# Binder design notes: sporulation protein from Bacillaceae

The target is a sporulation protein from Bacillaceae, and the sequence shown may be only one domain of it.

Target sequence: MNKPLAYLREVLSNYTNEGQHYPSQLLSKIANNHYNTERDFVLDLSEQEIQYLNSILPNELSNAMESEDFPRVQQLNEVYELLF

Starting binder, a 93-residue minibinder: REEERREKKEELYRFLRQLMTQVDRNFQQLLDPKDGSGSDDDDVVAIKAAIKSLERKVASVLDDPDSPSDDIIDVVDELLELNDLIKEALLRQ

Folding the sequences together gives this model.
């Protein structure tokens, strides 16, 4: 599995109980479509899915920095920098 | 140890620079509207002022080798917030 998508999968798994369907929907996309790159994944997202990721990734990046988990910062940023 | 602290700080600087590039790219898209609408409004003025203020803070932490990591993290968090504002403005175009 692509490393940025593996880190994103772990992030999304923490959100599945927050009452929105986007975490489970995005996890299903990652599991079922076998994306080779994070760019291919992002190109397959709806506008709503992109907005959802933009709503959670800044906080996850900040949390990774505060935890000094810099591999996580870089891998999550590979997805984040593609989101418009 | 001092070497470990320096390495962690270099990782923070790397992300800071990446995020500055991303903010600049997104702001240029805001200045270059798809249908020539809305780009001169109060949102653009406020965001431009925020970018200029934040550029000075970025320069301050980059030029001071004694800047604590928390100061660098604070600047990164401000960039993340600014990037969110720019992306919201792009959606309104």

The structures and binding outcomes below all came from a predictive model; none were measured.

1. The first variant carried two changes in the binder's helix 3: I to H at position 73 and D to F at position 84. In the starting design, the template here, I73 made only slight contact with the target's M65 and E66, and D84 had no lasting contact. The variant came out ahead in the prediction and became the new template. The binder shifted somewhat on the target. H73 now rested against the target's M65 and F70, and its side chain hydrogen-bonded to the backbone of M65. F84 settled among the target's P58, L61 and Y80. A likely reason is that a large aromatic ring suits this mostly nonpolar patch better than a charged D does, though the two changes were not tested apart.

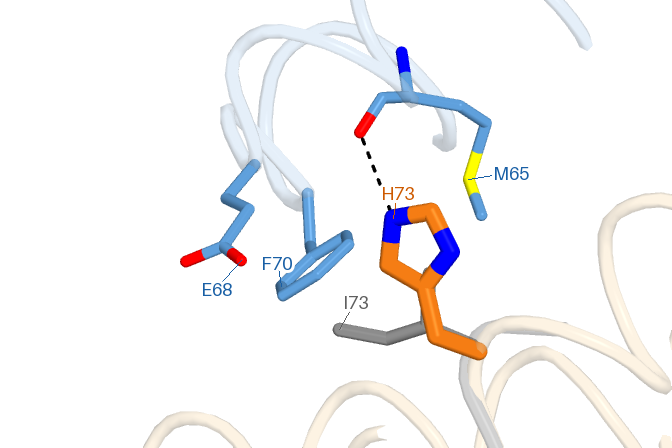
I to H at position 73, with the old side chain in gray, the new one in orange and the target's M65, E68 and F70 in blue. Here and below, any dashes link polar atoms that lie close in one sampled model; some don't hold up in repeat predictions, and the text doesn't count them.

2. The next variant changed K to E at position 34, in a loop, and D to K at position 77, in helix 3. K34 had no lasting contact with the target, and D77 only brushed the target's M65. Computed binding went down, and the template was kept. E34 still touched nothing, while K77 lay against M65 and formed a salt bridge with the target's E66. That pairing of opposite charges should have helped, so the new contacts at 77 do not explain the result. Elsewhere, H73 lost its hydrogen bond to the backbone of M65, which may have offset the gain.

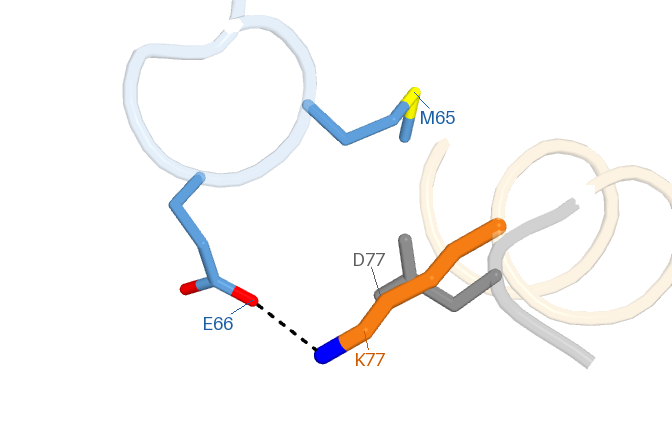
D to K at position 77, shown with the target's M65 and E66.

3. Four changes came together here: F to W at position 15 and N to I at position 26, both in helix 1, and N to K at position 83 and L to Y at position 91, both in helix 3. F15 packed against the target's V73, Q74 and N77. N26 and N83 each hydrogen-bonded to the target's E81 and touched its F84, and L91 grazed the target's N54. The variant was strongly disfavored by the calculation, so the template stood. The model gave no reliable placement for the binder, and no new contacts can be described. W is bulkier than F and may not have fitted at position 15, but any of the four could be responsible.

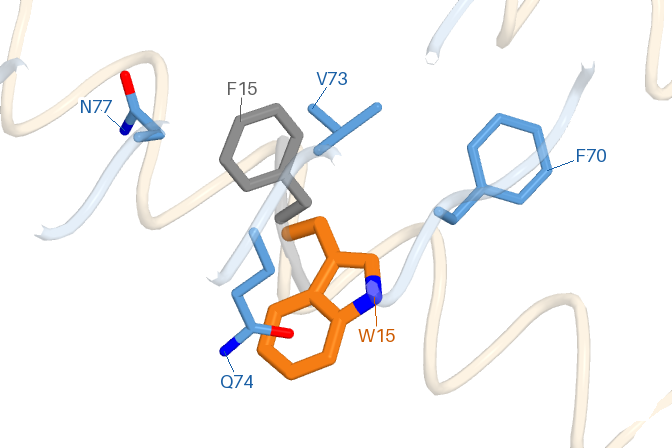
F to W at position 15, laid onto the earlier design's pose, with the target's F70, V73, Q74 and N77.

4. This variant changed E to Q at position 11 and F to L at position 15, in helix 1, plus E to Q at position 81 and L to R at position 91, in helix 3. In the template, E11 lay against the target's P71, F15 covered the target's V73, Q74 and N77, E81 made slight contact with the target's S62, and L91 did the same with N54. The predicted effect was positive, and all four changes were carried into the new template. Q11 touched the target's F70 and P71, and L15 packed on F70, V73 and Q74. Q81 hydrogen-bonded to S62, while R91 hydrogen-bonded to N54 and also lay against N54 and F84. The new polar contacts at 81 and 91 may have contributed, but the variant does not show which change mattered most.

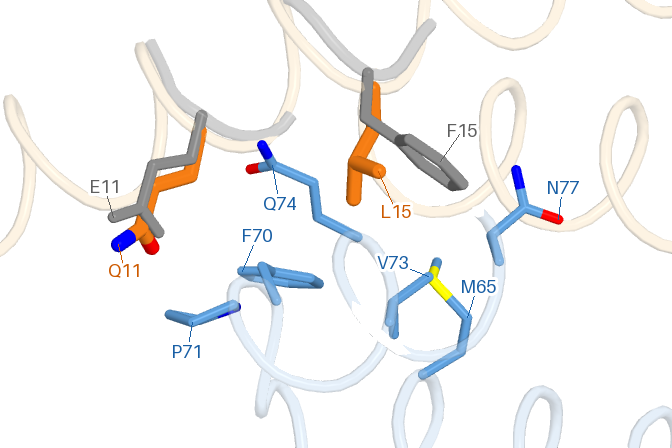
F to L at position 15 and E to Q at position 11, with the target's M65, F70, P71, V73, Q74 and N77.

5. Here Q became F at position 18 in helix 1, and V became I at position 76 in helix 3. Q18 had light contact with the target's Q74, and V76 packed on the target's M65. The variant came out behind in the prediction, and the template did not change. F18 found only light contact with the target's N77 and E78, and I76 stayed against M65. A large nonpolar ring beside polar and charged residues probably gains little, though the change at 76 could also have played a part.

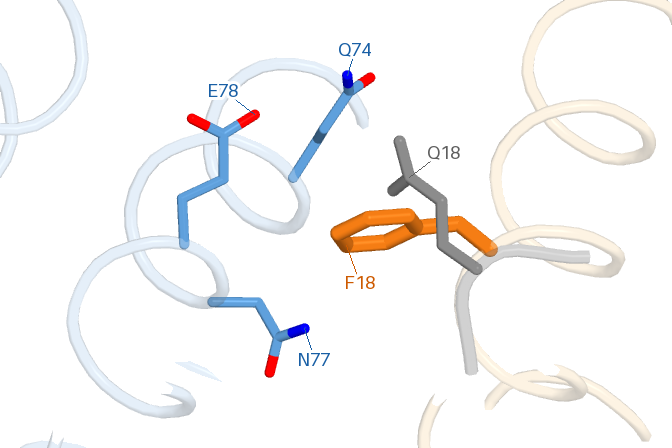
Q to F at position 18, with the target's Q74, N77 and E78.

6. Two changes fell in helix 1, L to D at position 15 and L to I at position 19, and two in helix 3, D to L at position 77 and N to H at position 83. L15 packed on the target's F70, V73 and Q74, and L19 just reached N77. D77 had slight contact with the target's M65, and N83 hydrogen-bonded to its E81. Computed binding went down sharply, and the template was retained. No dependable pose emerged, so the new side chains cannot be placed. A charged D facing the nonpolar F70 and V73 is a plausible cause, but the trial does not isolate it.

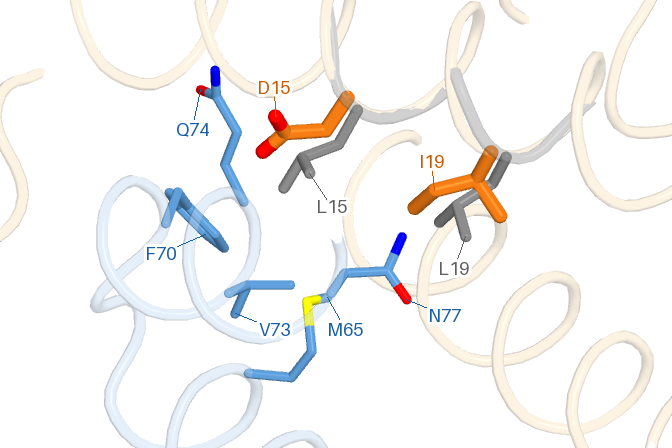
L to D at position 15 and L to I at position 19, laid onto the earlier design's pose, with the target's M65, F70, V73, Q74 and N77.

7. This variant changed E to P at position 2 and L to V at position 19, in helix 1, together with D to E at position 70 and H to Y at position 73, in helix 3. E2 had no lasting contact, and L19 touched the target's N77 lightly. D70 sat near the target's E68, which has the same charge. H73 packed on the target's M65 and F70 and hydrogen-bonded to the backbone of M65. The calculation put the variant level with the template, which was kept. Y73 reproduced all of H73's contacts, probably because Y is also aromatic with a polar group. V19 still touched N77 lightly, and neither P2 nor E70 had a lasting contact.

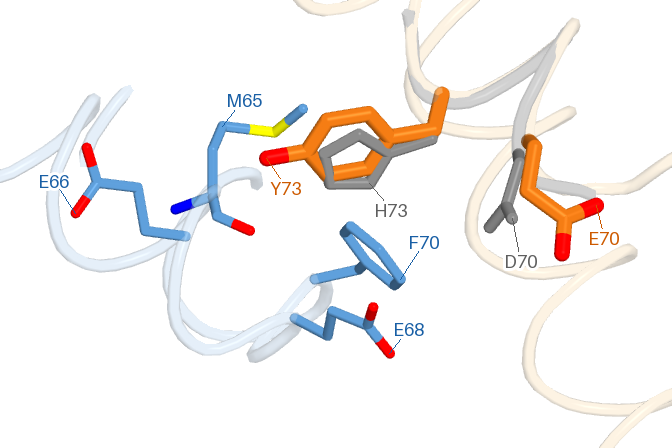
H to Y at position 73 and D to E at position 70, with the target's M65, E66, E68 and F70.

8. Both changes lay in helix 1: L to V at position 19 and Q to R at position 28. L19 had light contact with the target's N77, and Q28 had none that lasted. The prediction showed essentially no difference, so the template remained. V19 kept the light touch on N77, and R28 stayed free of the target. V is smaller than L but still nonpolar, and with so little contact at either position there was probably little to lose.

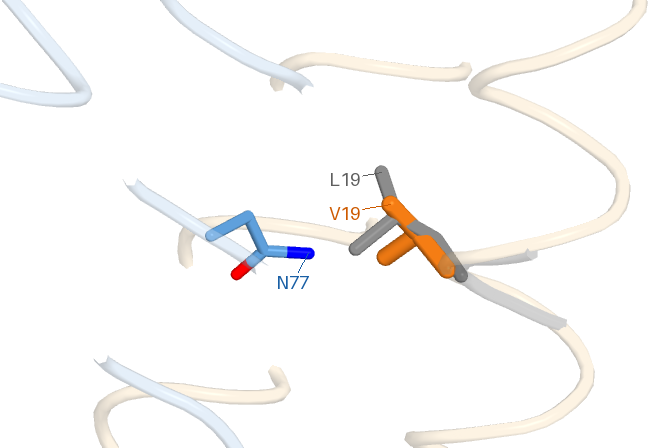
L to V at position 19, with the target's N77.

9. L became P at position 15 in helix 1, and K became V at position 87 in helix 3. L15 packed on the target's F70, V73 and Q74. K87 lay against the target's Y80 and E81, and its side chain hydrogen-bonded to the backbone of E81 and L83. The predicted effect was strongly negative, and the template stayed in place. The model could not settle on a binding pose. P tends to disrupt helices, while V cannot replace K's charge or its hydrogen bonds; either could be the cause.

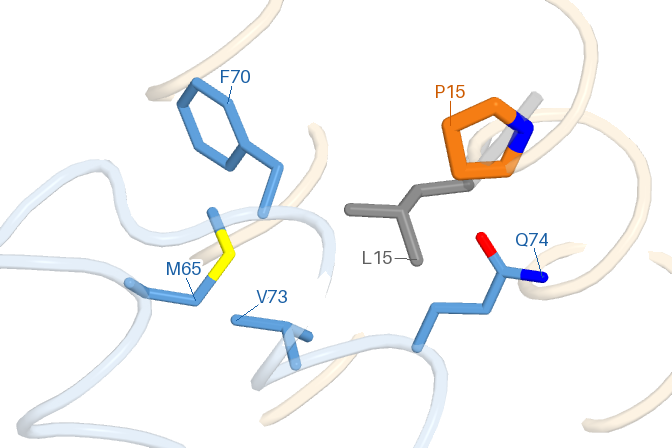
L to P at position 15, laid onto the earlier design's pose, with the target's M65, F70, V73 and Q74.

10. Two helix 3 positions changed: Q to P at position 81 and R to E at position 91. Q81 hydrogen-bonded to the target's S62, and R91 hydrogen-bonded to the target's N54 while packing on N54 and F84. The variant fell far behind in the prediction and was not carried forward. P81 had no lasting contact, and E91 only skimmed N54. H73 also lost its hydrogen bond to the backbone of M65. P has no polar side chain to replace Q's and can disturb a helix, so position 81 is a reasonable suspect, but the loss at 91 cannot be separated from it.

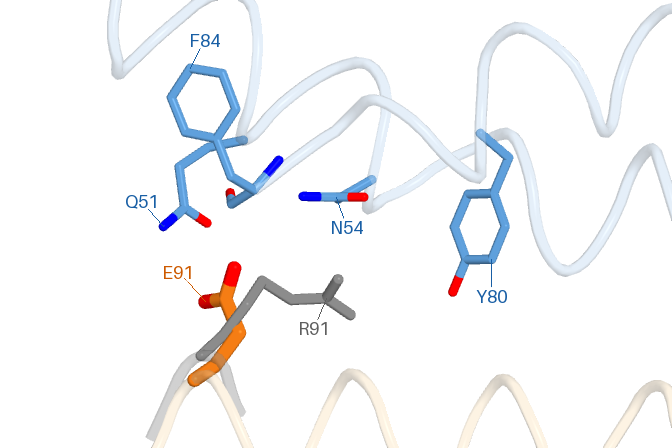
R to E at position 91, with the target's Q51, N54, Y80 and F84.

11. This variant combined L to T at position 12 and Q to L at position 18, in helix 1, with D to N at position 77 and R to W at position 91, in helix 3. L12 packed on the target's F70, Q18 lightly touched Q74, D77 lightly touched M65, and R91 hydrogen-bonded to N54 while packing on N54 and F84. It was disfavored by the calculation, and the template was unchanged. T12 had only a weak hold on F70, L18 shifted to light contact with N77, and N77 of the binder still grazed M65. W91 kept its packing on the target's N54 but lost the hydrogen bond and the contact with F84. The smaller, more polar T probably covers F70 less well, although the other changes may have contributed.

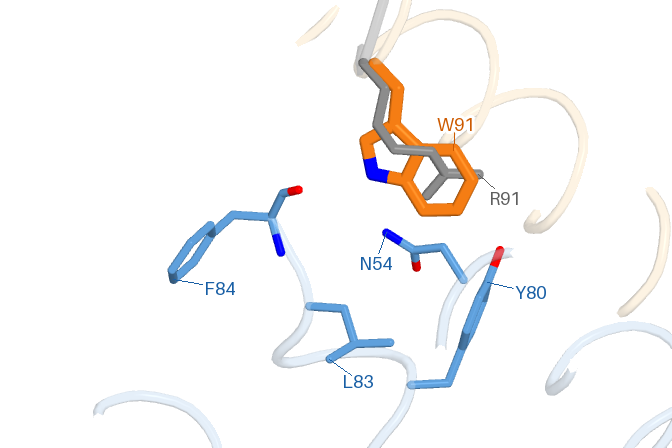
R to W at position 91, with the target's N54, Y80, L83 and F84.

12. Q became A at position 22 in helix 1, and K became E at position 52 in helix 2. Q22 hydrogen-bonded to the target's N77 and packed on its E81, while K52 had no lasting contact. Computed binding was about the same, and the template was kept. A22 still rested against E81 but had lost the hydrogen bond to N77, and E52 remained clear of the target. That hydrogen bond therefore seems to add little in the model, unless the change at 52 masked its loss.

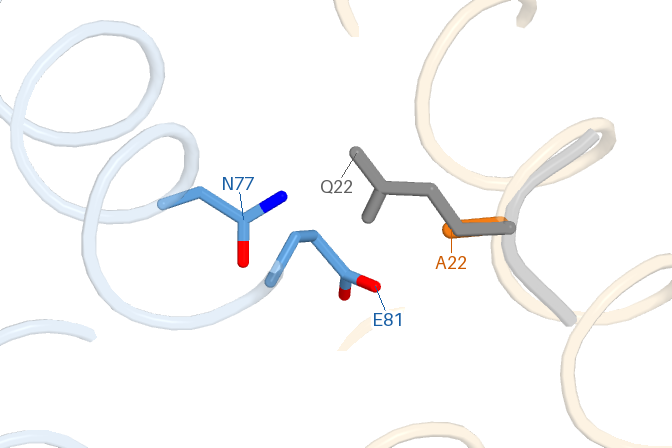
Q to A at position 22, with the target's N77 and E81.

13. L became F at position 12 in helix 1, and D became V at position 77 in helix 3. L12 packed on the target's F70, and D77 brushed its M65. The variant came out behind in the prediction, leaving the template as it was. F12 stayed on F70 and V77 packed on M65, but Q11 lost its contact with the target's P71 and H73 lost its contact with F70. The larger F may have crowded its neighbors, though the change at 77 could equally have done so.

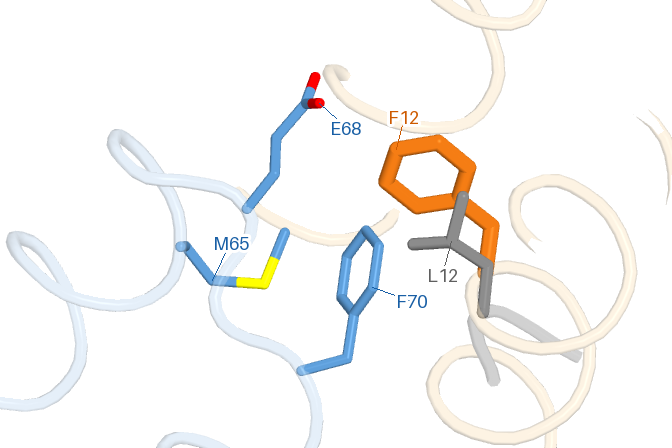
L to F at position 12, with the target's M65, E68 and F70.

14. Four changes were combined: L to H at position 15 in helix 1, and H to W at position 73, Q to T at position 81 and N to K at position 83 in helix 3. L15 packed on the target's F70, V73 and Q74. H73 packed on M65 and F70 and hydrogen-bonded to the backbone of M65, Q81 hydrogen-bonded to S62, and N83 hydrogen-bonded to E81. The calculation disfavored the variant heavily, and the template held. With no trustworthy pose, the new contacts are unknown. H is more polar than L and probably suits the nonpolar surface at 15 less well, but three other contact positions changed too.

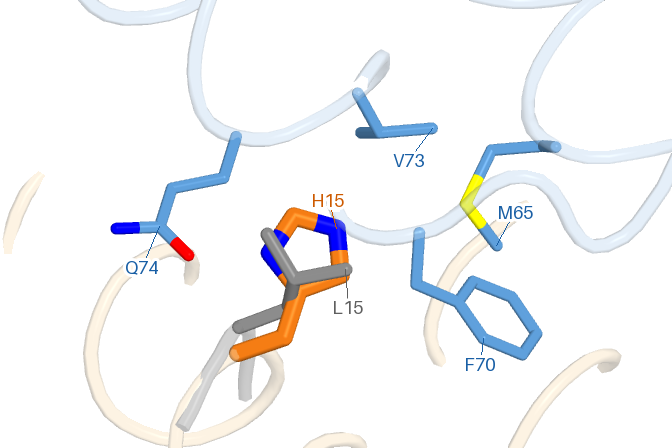
L to H at position 15, laid onto the earlier design's pose, with the target's M65, F70, V73 and Q74.

15. All four changes lay in helix 1: L to F at position 12, L to E at position 15, Q to H at position 18 and L to D at position 19. L12 packed on the target's F70, and L15 on F70, V73 and Q74. Q18 and L19 had light contact with Q74 and N77, respectively. Computed binding dropped by a wide margin, and the template was not replaced. The model again offered no pose to interpret. Two nonpolar side chains had become acidic, and E15 in particular would face F70 and V73, which is a likely but unisolated cause.

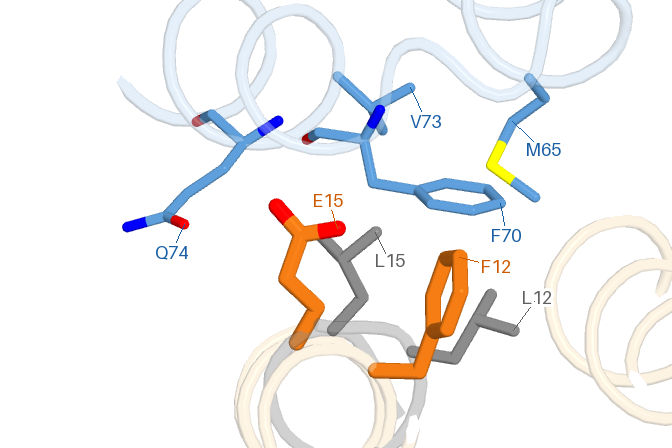
L to E at position 15 and L to F at position 12, laid onto the earlier design's pose, with the target's M65, F70, V73 and Q74.

16. This variant changed K to L at position 8 and R to Y at position 14, in helix 1, and L to M at position 80 and K to I at position 87, in helix 3. K8 formed a salt bridge with the target's E68 and packed on F70, R14 packed on Q74, and L80 packed on L61. K87 lay against Y80 and E81 and hydrogen-bonded to the backbone of E81 and L83. The predicted effect was negative, and the template was kept. L8 held on to F70, Y14 to Q74, and M80 to L61 while adding M65. I87 packed on Y80 and F84. Replacing two K residues with nonpolar ones removed the salt bridge and the backbone hydrogen bonds, which probably outweighed the added packing.

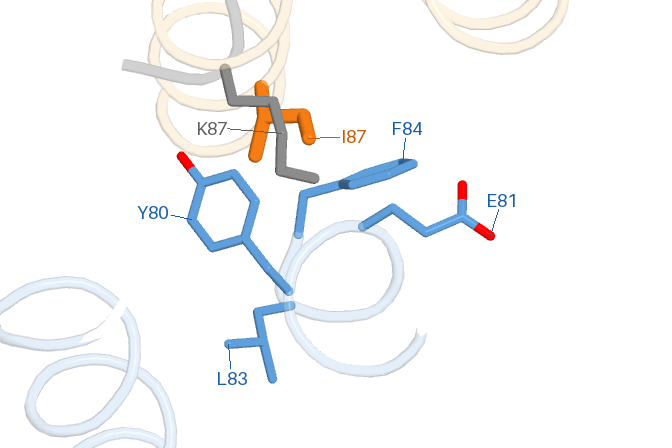
K to I at position 87, with the target's Y80, E81, L83 and F84.

The overall best design was the variant from trial 4, which also carried both changes from trial 1. It was predicted to bind far better than the starting design.

Final binder sequence: REEERREKKEQLYRLLRQLMTQVDRNFQQLLDPKDGSGSDDDDVVAIKAAIKSLERKVASVLDDPDSPSDDIHDVVDELLQLNFLIKEALRRQ

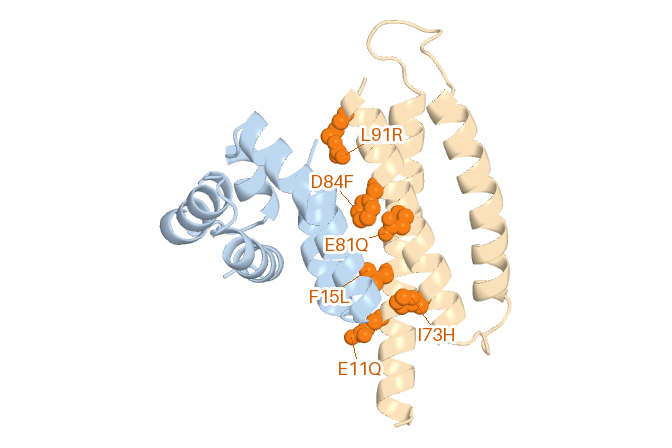
The whole final complex, with the target in pale blue, the binder in pale orange and the side chains that differ from the start as orange spheres.

**What this target wants from a binder**

The predictions favor a binder that presents two helices with nonpolar side chains at the center and polar or positively charged ones around them. In helix 1, positions 12 and 15 cover the target's F70, with 15 also reaching V73. Both seem to want L: T and F at 12 appeared only in variants that fell behind, and W, D, P, H and E at 15 only in variants that fell far behind. In helix 3, an aromatic F at 84 fits among P58, L61 and Y80, and either H or Y at 73 can serve M65 and F70.

Around that core, K8 pairs with the target's acidic E68, and K87 reaches E81 and the nearby backbone. Q81 and R91 offer hydrogen bonds to S62 and N54, and N83 offers one to E81. Replacements at these positions came out behind, but always alongside other changes, so their individual importance remains uncertain. D77 is a puzzle: K, L, N and V all appeared in losing variants, yet its slight contact does not explain why D should be preferred. Positions 19 and 22 look more forgiving, since V at 19 and A at 22 made no clear difference.

The predictions advise against acidic side chains facing F70 and V73, P within the contacting helices, and nonpolar replacements for the K residues that meet the target's acidic groups. Extra contact alone is a poor guide, because several variants gained contacts and still came out behind.